# Substitutions in a nanobody against a DUF4783 domain protein

The target was a DUF4783 domain-containing protein from Bacteroidota.

Target sequence: MKQILTLLVVFFAYTAYSQNTEALISGLKNGSAAAVAKHFEANIELTLGKNSSAYSKQQAEAVLRNYFTKNSVKGFELKHQGTSPEGSKYLVGTLQTANGNFNTYAYGKAANGMFLVRELRIEE

Starting nanobody, numbered sequentially along the chain: QVQLQESGGGLVQAGGSLRLSCAASGNINRLFITGWYRQAPGKERELVASIIGRHYPIYADSVKGRFTISRDNAKNTVYLQMNSLKPEDTAVYYCAAPTSWTDGKPLVSVSAMKYWGQGTQVTVSS

Computed backbone of the complex, before any changes:
């Protein structure tokens, strides 16, 4: 019984650790500004098309929600990701929208089982 | 059109340093990925280093720890700082950028690059 309980605890910790980016990808895939913004650092650089600015997390969510309203999301295809030894992390993929397919990039760090995003860029 | 112009190449002794510059002009608002590639005599062109967006570098294993890529957005310039140079670093160095980084080719691969500079020679003597 103790051995089984130990194995379950290790397995649960392992699976929780491996899910640091899946929620962000799902948020992008579903066009959910709220789900994506949960990953934002307190201040984030957000580039949507030709418009680029630094926002608070709450402002960035609102701006992203408006962008997804104007560009109805059909899906997201992850193309590349990487993690440096220093803990920096990026995702690159294609956001598929009613208005076309847009290059999408997220940059930040992996911390506490979560990808904390410092820069999100969607280029039309 | 985008134009890329390399500078900073030259002759240097092993263990020395050089800094390459890649100045971009034209419709540069679409430059998201910019990288350095090199071609030694008799060899195929290969990735040296690339920068994605403002922050994320990718390095070939052979240069990791010795070379640093950086971007100065105000000058529309990408730099390659090359330290601890070795004779095997001798090559023509090219700056390159794609038109789109979602055109179905591997990210930062030679085949994904559309715009190329004319190249700058780096020669490392022993």
């Amino acid at each position: 019984m103790k051995q089984i309980l130990t194995l379950l605890v290790v397995f649960f910790a392992y699976t929780a650790y491996s899910q640091n980016t899946e929620a962000l990808i799902s948020g992008l895939k579903n066009g959910s500004a709220a789900a994506v913004a949960k990953h934002f650092e307190a201040n984030i650089e957000l580039t949507l098309g030709k418009n680029s600015s630094a926002y608070s997390k709450q402002q960035a969510e609102a701006v992203l929600r408006n962008y997804f309203t104007k560009n109805s999301v059909k899906g997201f295809e992850l193309k590349h990701q990487g993690t440096s030894p220093e803990g920096s992390k990026y995702l690159v993929g294609t956001l598929q929208t009613a208005n076309g397919n847009f290059n999408t990039y997220a940059y930040g760090k992996a911390a506490n089982g979560m990808f904390l995003v410092r820069e999100l860029r969607i280029e039309e | 059109q985008v134009q890329l112009q390399e500078s900073g190449g030259g002759l240097v002794q092993a263990g020395g340093s050089l800094r390459l510059s890649c100045a971009a002009s034209g419709n540069i608002n679409r430059l998201f990925i910019t990288g350095w590639y090199r071609q030694a005599p008799g060899k195929e062109r290969e990735l040296v280093a690339s920068i994605i967006g403002r922050h994320y570098p990718i390095y070939a294993d052979s240069v990791k720890g010795r070379f640093t890529i950086s971007r100065d957005n105000a000058k529309n310039t990408v730099y390659l700082q090359m330290n601890s140079l070795k004779p095997e670093d001798t090559a023509v160095y090219y700056c390159a950028a794609p038109t789109s980084w979602t055109d179905g080719k591997p990210l930062v691969s030679v085949s994904a690059m559309k715009y190329w500079g004319q190249g700058t020679q780096v020669t490392v003597s022993s």

All structures and binding changes described here came from computation, not experiment.

## 1. R54N and Y56R

Together, R54N and Y56R were predicted to diminish binding sharply relative to the starting design. In the binder's CDR2 loop, R54 had formed a salt bridge with target E45, while Y56 lay against target G82, Y90 and Y107. The variant could not be placed reliably, so losing the charge pair or the aromatic packing was only a plausible cause.

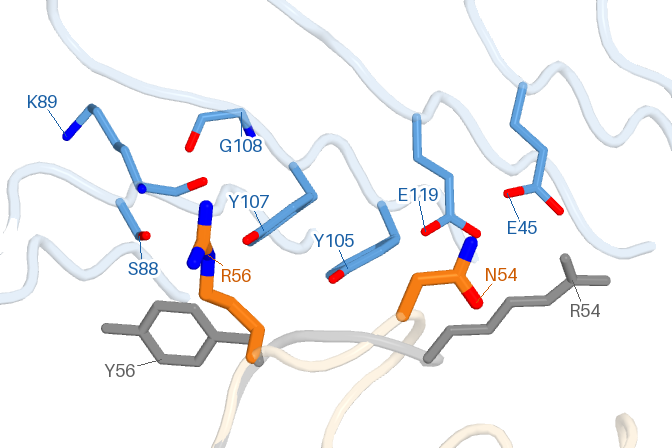
R54N and Y56R overlaid on the earlier pose near target E45, Y107 and E119, with old side chains gray, new ones orange and target residues blue. Here and below, any dashes link polar atoms that lie close in one sampled model; the discussion ignores those that don't recur across predictions.

## 2. H55K and L107P

H55K with L107P was expected to reduce affinity. Binder H55 had rested against target Y107, and L107 in CDR3 had touched target H80 and hydrogen-bonded to it through the backbone. No dependable pose emerged, but lysine lacks a flat ring and proline constrains the backbone, so either could have contributed.

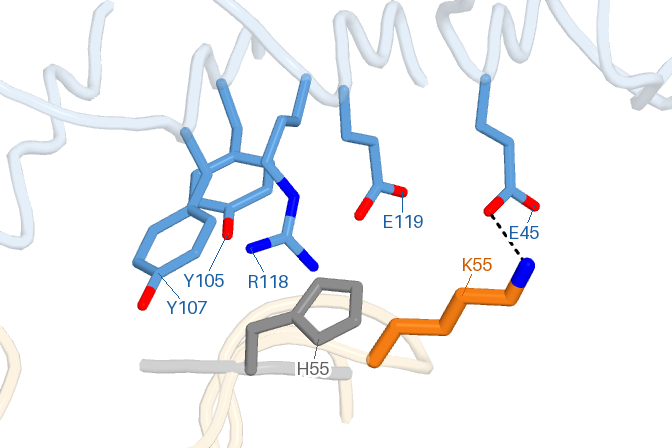
H55K beside target Y105, Y107 and E119.

## 3. F32R and L107A

This pair was predicted to destabilize the complex. F32 in CDR1 had contacted target Y105, R121 and E123. With the new arrangement uncertain, possible causes included a positive charge near target R121 and an alanine too short to reach target H80.

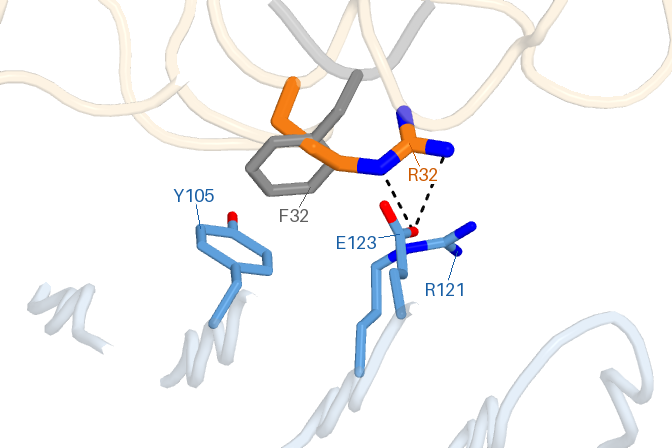
F32R with target Y105, R121 and E123.

## 4. F32I, R54Y and Y56G

A large drop in affinity was expected from F32I, R54Y and Y56G. They removed two contacting rings and the charge paired with target E45. No trustworthy pose showed what took their place.

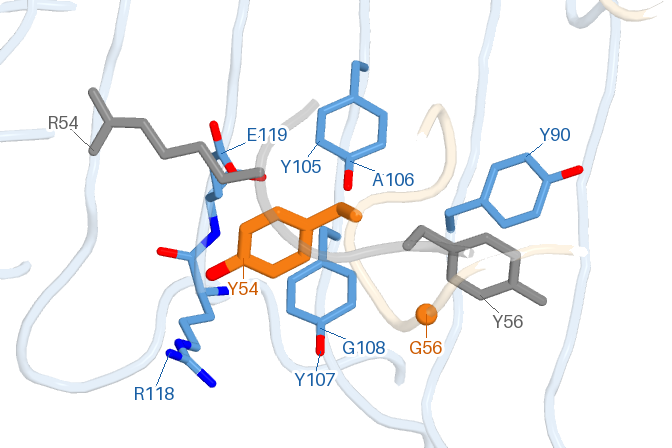
R54Y and Y56G superimposed on the earlier pose near target Y90, Y105 and Y107.

## 5. G53R and P106S

G53R with P106S was predicted to boost binding, and the variant became the best design so far. Glycine at this CDR2 position had made no lasting contact, whereas arginine formed salt bridges with target E45 and E119 and lay against target Y105 and R121. These gains may have outweighed the like charge of R121 and the loss of binder L107's backbone hydrogen bond. Binder position 106 only grazed target H80, before and after.

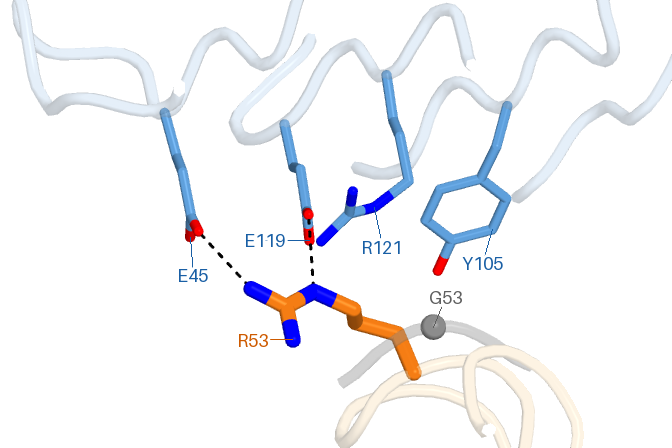
G53R among target E45, Y105, E119 and R121.

## 6. N29S and P98T

Adding N29S and P98T was expected to enhance affinity, and both were kept. S29 in CDR1 just reached target R121, while position 98 in CDR3 still made no steady contact. The effect was perhaps indirect: binder D103 gained a salt bridge with target K79, and binder W101 traded target Y105 and E123 for G93, although binder T102 lost its hydrogen bond to target N103.

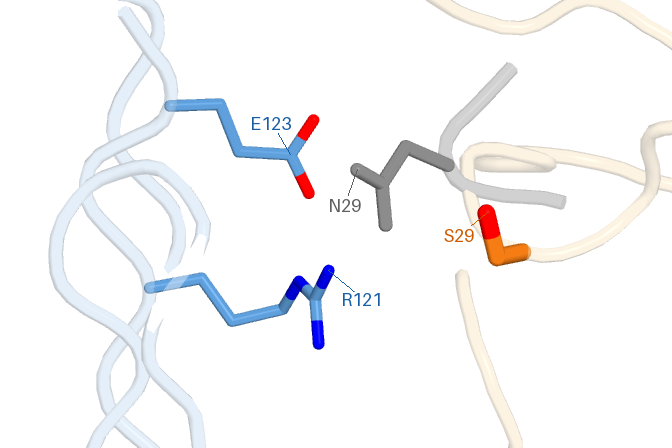
N29S near target R121 and E123.

## 7. Y56Q and S100Y

Y56Q and S100Y were predicted to destabilize the complex greatly. Binder Y56 had nestled among target G82, S88, K89, Y90 and Y107 and hydrogen-bonded to the T83 backbone. S100 in CDR3 had only brushed target N103. The new pose was unresolved, so either losing one ring or crowding in another could have been responsible.

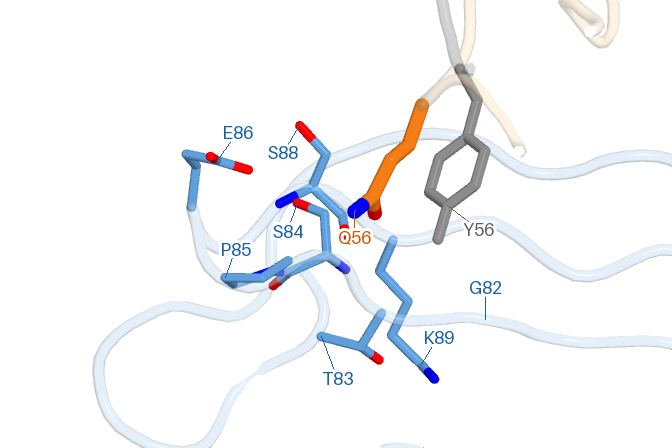
Y56Q overlaid on the earlier pose beside target G82, T83, S88 and K89.

## 8. I52P and D103E

For I52P with D103E, the prediction was much weaker binding. I52 in CDR2 had made hydrophobic contact with target Y90 and Y105, and binder D103 had paired with target K79. Proline might have distorted the loop, or the longer glutamate misplaced its charge, but there was no reliable pose to inspect.

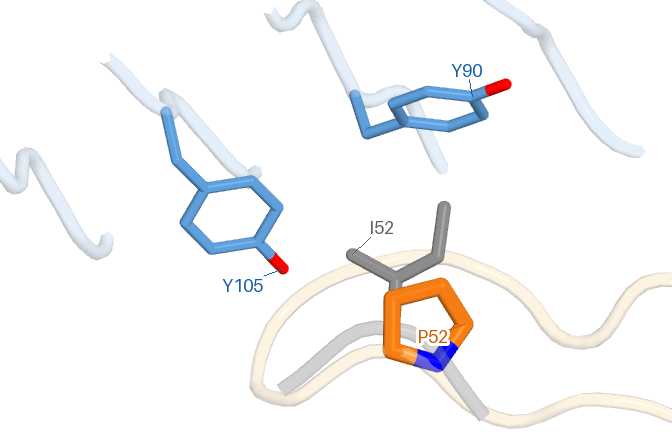
I52P superimposed on the earlier pose with target Y90 and Y105.

## 9. S29Y and F32I

These two CDR1 substitutions were expected to reduce affinity markedly. Binder F32 had leaned on target V92 and Y105, whereas isoleucine merely grazed target E123. Binder Y29 found no stable partner, and R53 lost its salt bridge to target E119. Hydrophobicity alone apparently did not reproduce the ring's contacts.

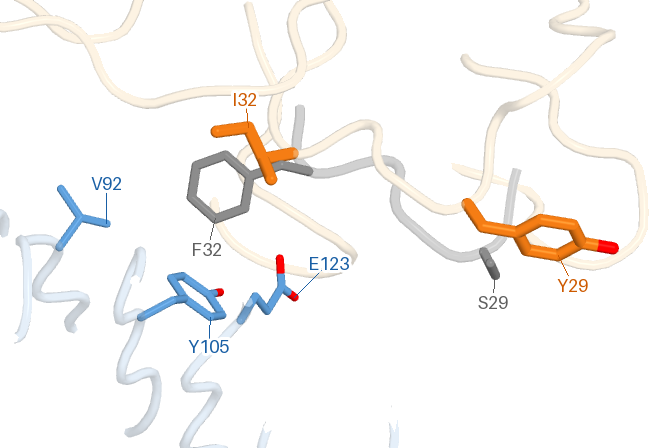
S29Y and F32I with target V92, Y105 and E123.

## 10. R53Y and K105R

The variant carrying R53Y and K105R was predicted to diminish binding. Tyrosine retained contact with target Y105 and R121 and hydrogen-bonded to target E123, but gave up the E119 salt bridge, suggesting that charge mattered here. In CDR3, K105R also ended a faint contact with target H80.

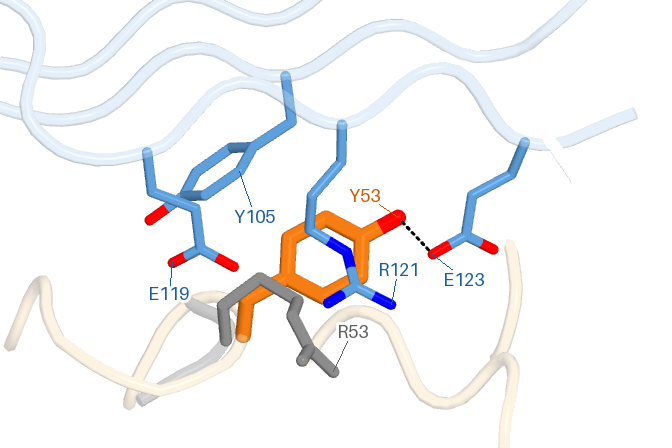
R53Y beside target Y105, E119, R121 and E123.

## 11. T34S and W101Y

T34S and W101Y were predicted to stabilize the complex, and both joined the best design so far. Binder W101 had covered target V92, G93, N103 and T104. The smaller tyrosine kept V92, reached target K79 and H80, and hydrogen-bonded to H80, which may have suited its hydroxyl-tipped ring. Binder position 34 made no lasting contact. In CDR2, R54 took over the target E119 salt bridge from R53, and H55 gained packing and a hydrogen bond with target Y105.

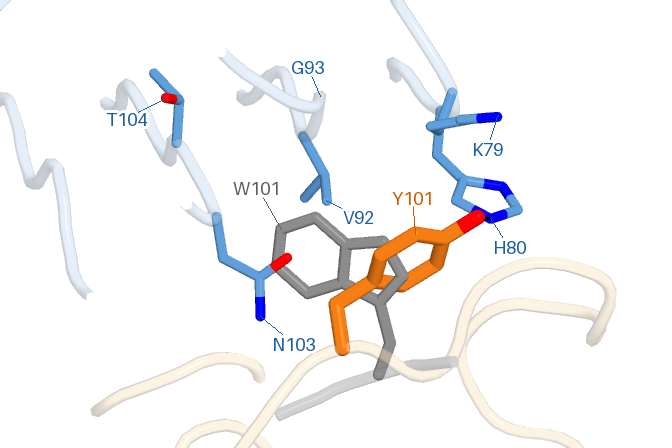
W101Y among target K79, H80, V92 and N103.

## 12. F32I, R54Q and Y101I

Affinity was expected to fall steeply with F32I, R54Q and Y101I. Neutral glutamine lost the salt bridges to target E45 and E119, binder I32 lost target V92, and binder I101 only skimmed V92, without the hydrogen bond to target H80. The whole binder shifted, probably because several anchors disappeared together.

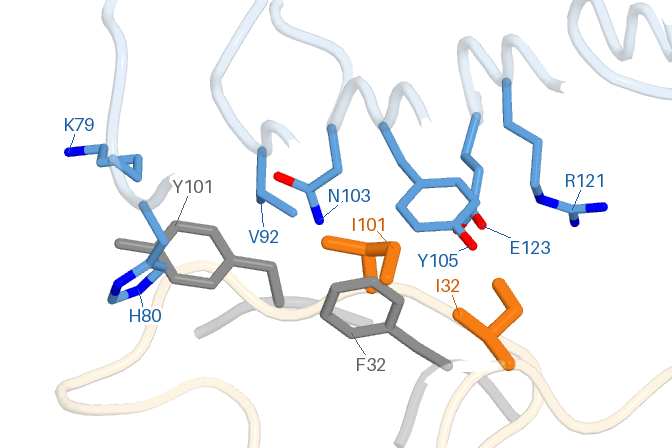
F32I and Y101I with target K79, H80, V92 and Y105.

## 13. Y56F and Y101W

Y56F with Y101W was predicted to diminish binding. Phenylalanine preserved much of the packing but lost the hydrogen bonds to the backbone of target T83 and S84. Tryptophan lost the bond to target H80. Both sites stayed aromatic, suggesting that one or both tyrosine hydroxyls mattered.

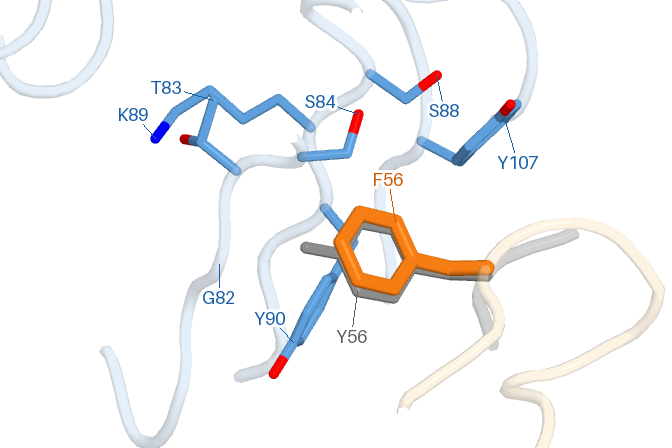
Y56F beside target G82, T83, S84 and Y90.

## 14. L31F, I33L and V110P

These three substitutions were expected to enhance affinity and were carried forward. Neither CDR1 positions 31 and 33 nor CDR3 position 110 touched the target consistently, before or after, so the contacts did not explain the gain.

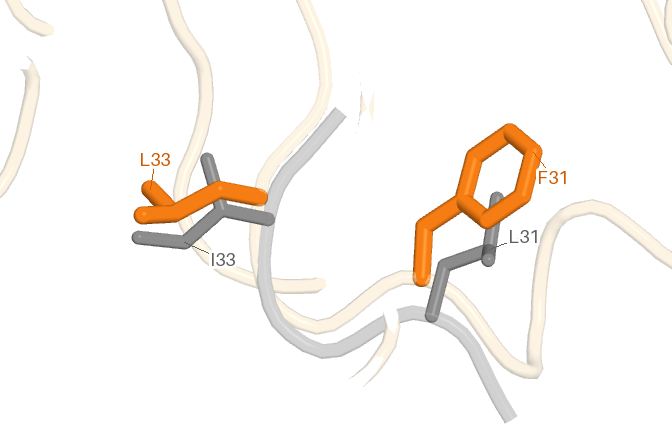
L31F and I33L, with no target residue near enough to draw.

## 15. R53S and D103P

A less stable complex was predicted for R53S with D103P. Serine kept target Y105 and hydrogen-bonded to target E119 but no longer reached R121, while proline removed the salt bridge with target K79. Binder R54 also lost its bridge to E119, and binder H55 let go of Y105. Fewer charge pairs may have accounted for the decline.

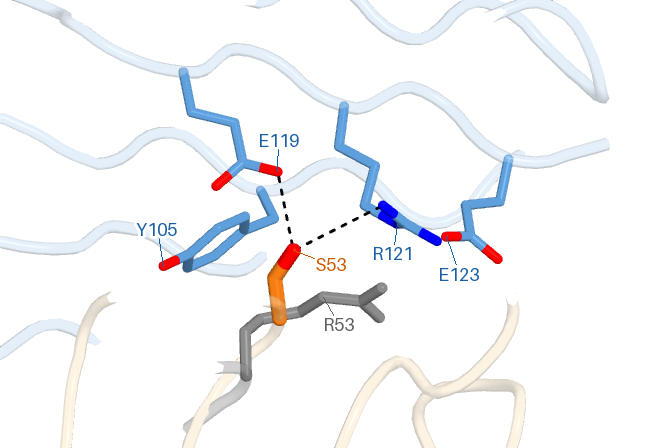
R53S near target Y105, E119 and R121.

## 16. F32S and Y101W

F32S and Y101W were predicted to diminish binding severely. Serine gave up target V92 for a glancing contact with target N103. Tryptophan bonded to the backbone of target T104 but left K79 and H80. Binder Y56 also lost its hydrogen bond to target T83, suggesting that the disturbance spread to CDR2.

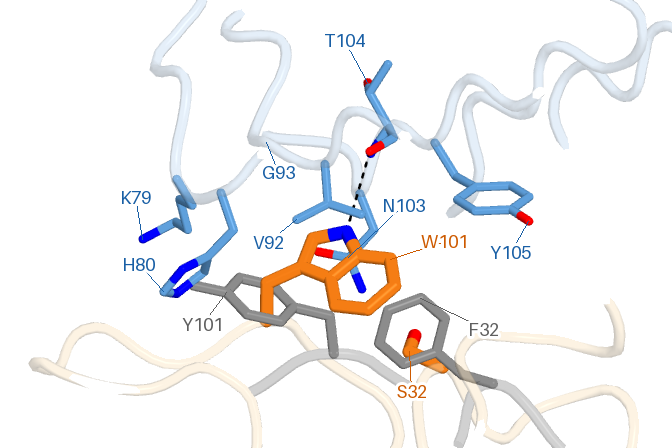
F32S and Y101W with target H80, V92, N103 and T104.

## 17. R53W, Y101F and D103G

This trio was expected to reduce affinity substantially. Tryptophan still lay against target Y105 and R121, and phenylalanine kept the tyrosine's packing partners. However, the hydrogen bonds from binder position 101 to target H80 and N103 vanished, as did the salt bridge with target K79. Packing and a new backbone bond from binder G104 to H80 apparently could not compensate.

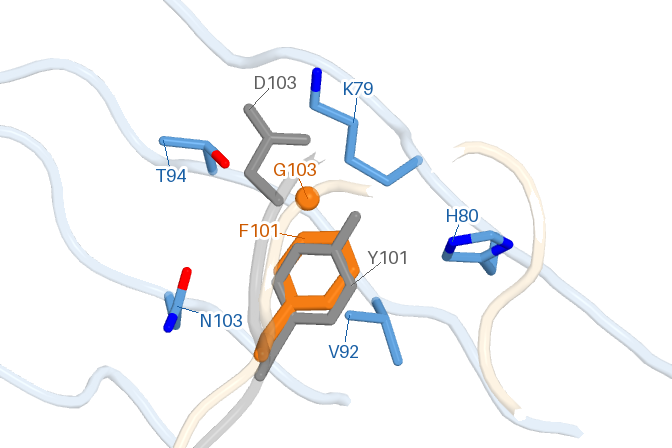
Y101F and D103G near target K79, H80, V92 and N103.

## The final design and what the target favored

Variant 14 was the best overall and was predicted to bind far better than the start, with a confidently modelled interface. It carried N29S, L31F, I33L, T34S, G53R, P98T, W101Y, P106S and V110P.

Final sequence: QVQLQESGGGLVQAGGSLRLSCAASGNISRFFLSGWYRQAPGKERELVASIIRRHYPIYADSVKGRFTISRDNAKNTVYLQMNSLKPEDTAVYYCAATTSYTDGKSLVSPSAMKYWGQGTQVTVSS

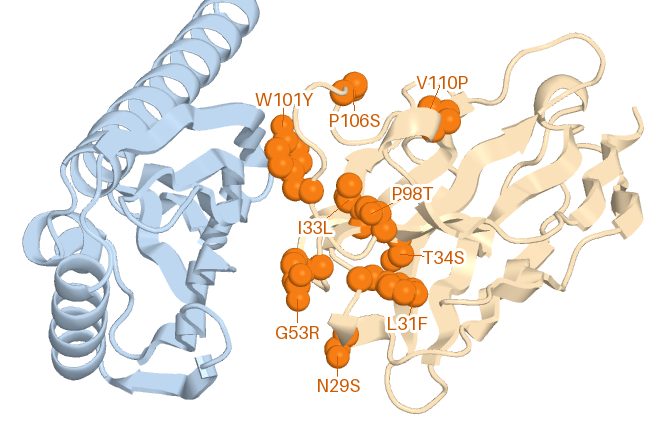
The final complex, with the target pale blue, the binder pale orange and side chains that differ from the start as orange spheres.

The predictions favored CDR2 and CDR3 covering the target's strands with complementary charges and hydrogen-bonding rings. In CDR2, this meant hydrophobic I52 on target Y90 and Y105, long, positive R53 along target Y105 and R121, and positive R54 paired with target E45 and E119. Binder H55 bonded to target Y105 and E119, while binder Y56 combined broad packing with bonds to the target backbone at T83 and S84. In CDR3, Y101 engaged target H80 and V92, acidic D103 met target K79, and L107 rested on target H80 and Y90. CDR1 added the F32 ring against target V92.

The predictions disfavored variants that removed these charges, replaced F32 or either tyrosine, even with similar residues, or put proline at binder positions 52, 103 or 107. Because substitutions always came in groups, each single-position preference remained an inference.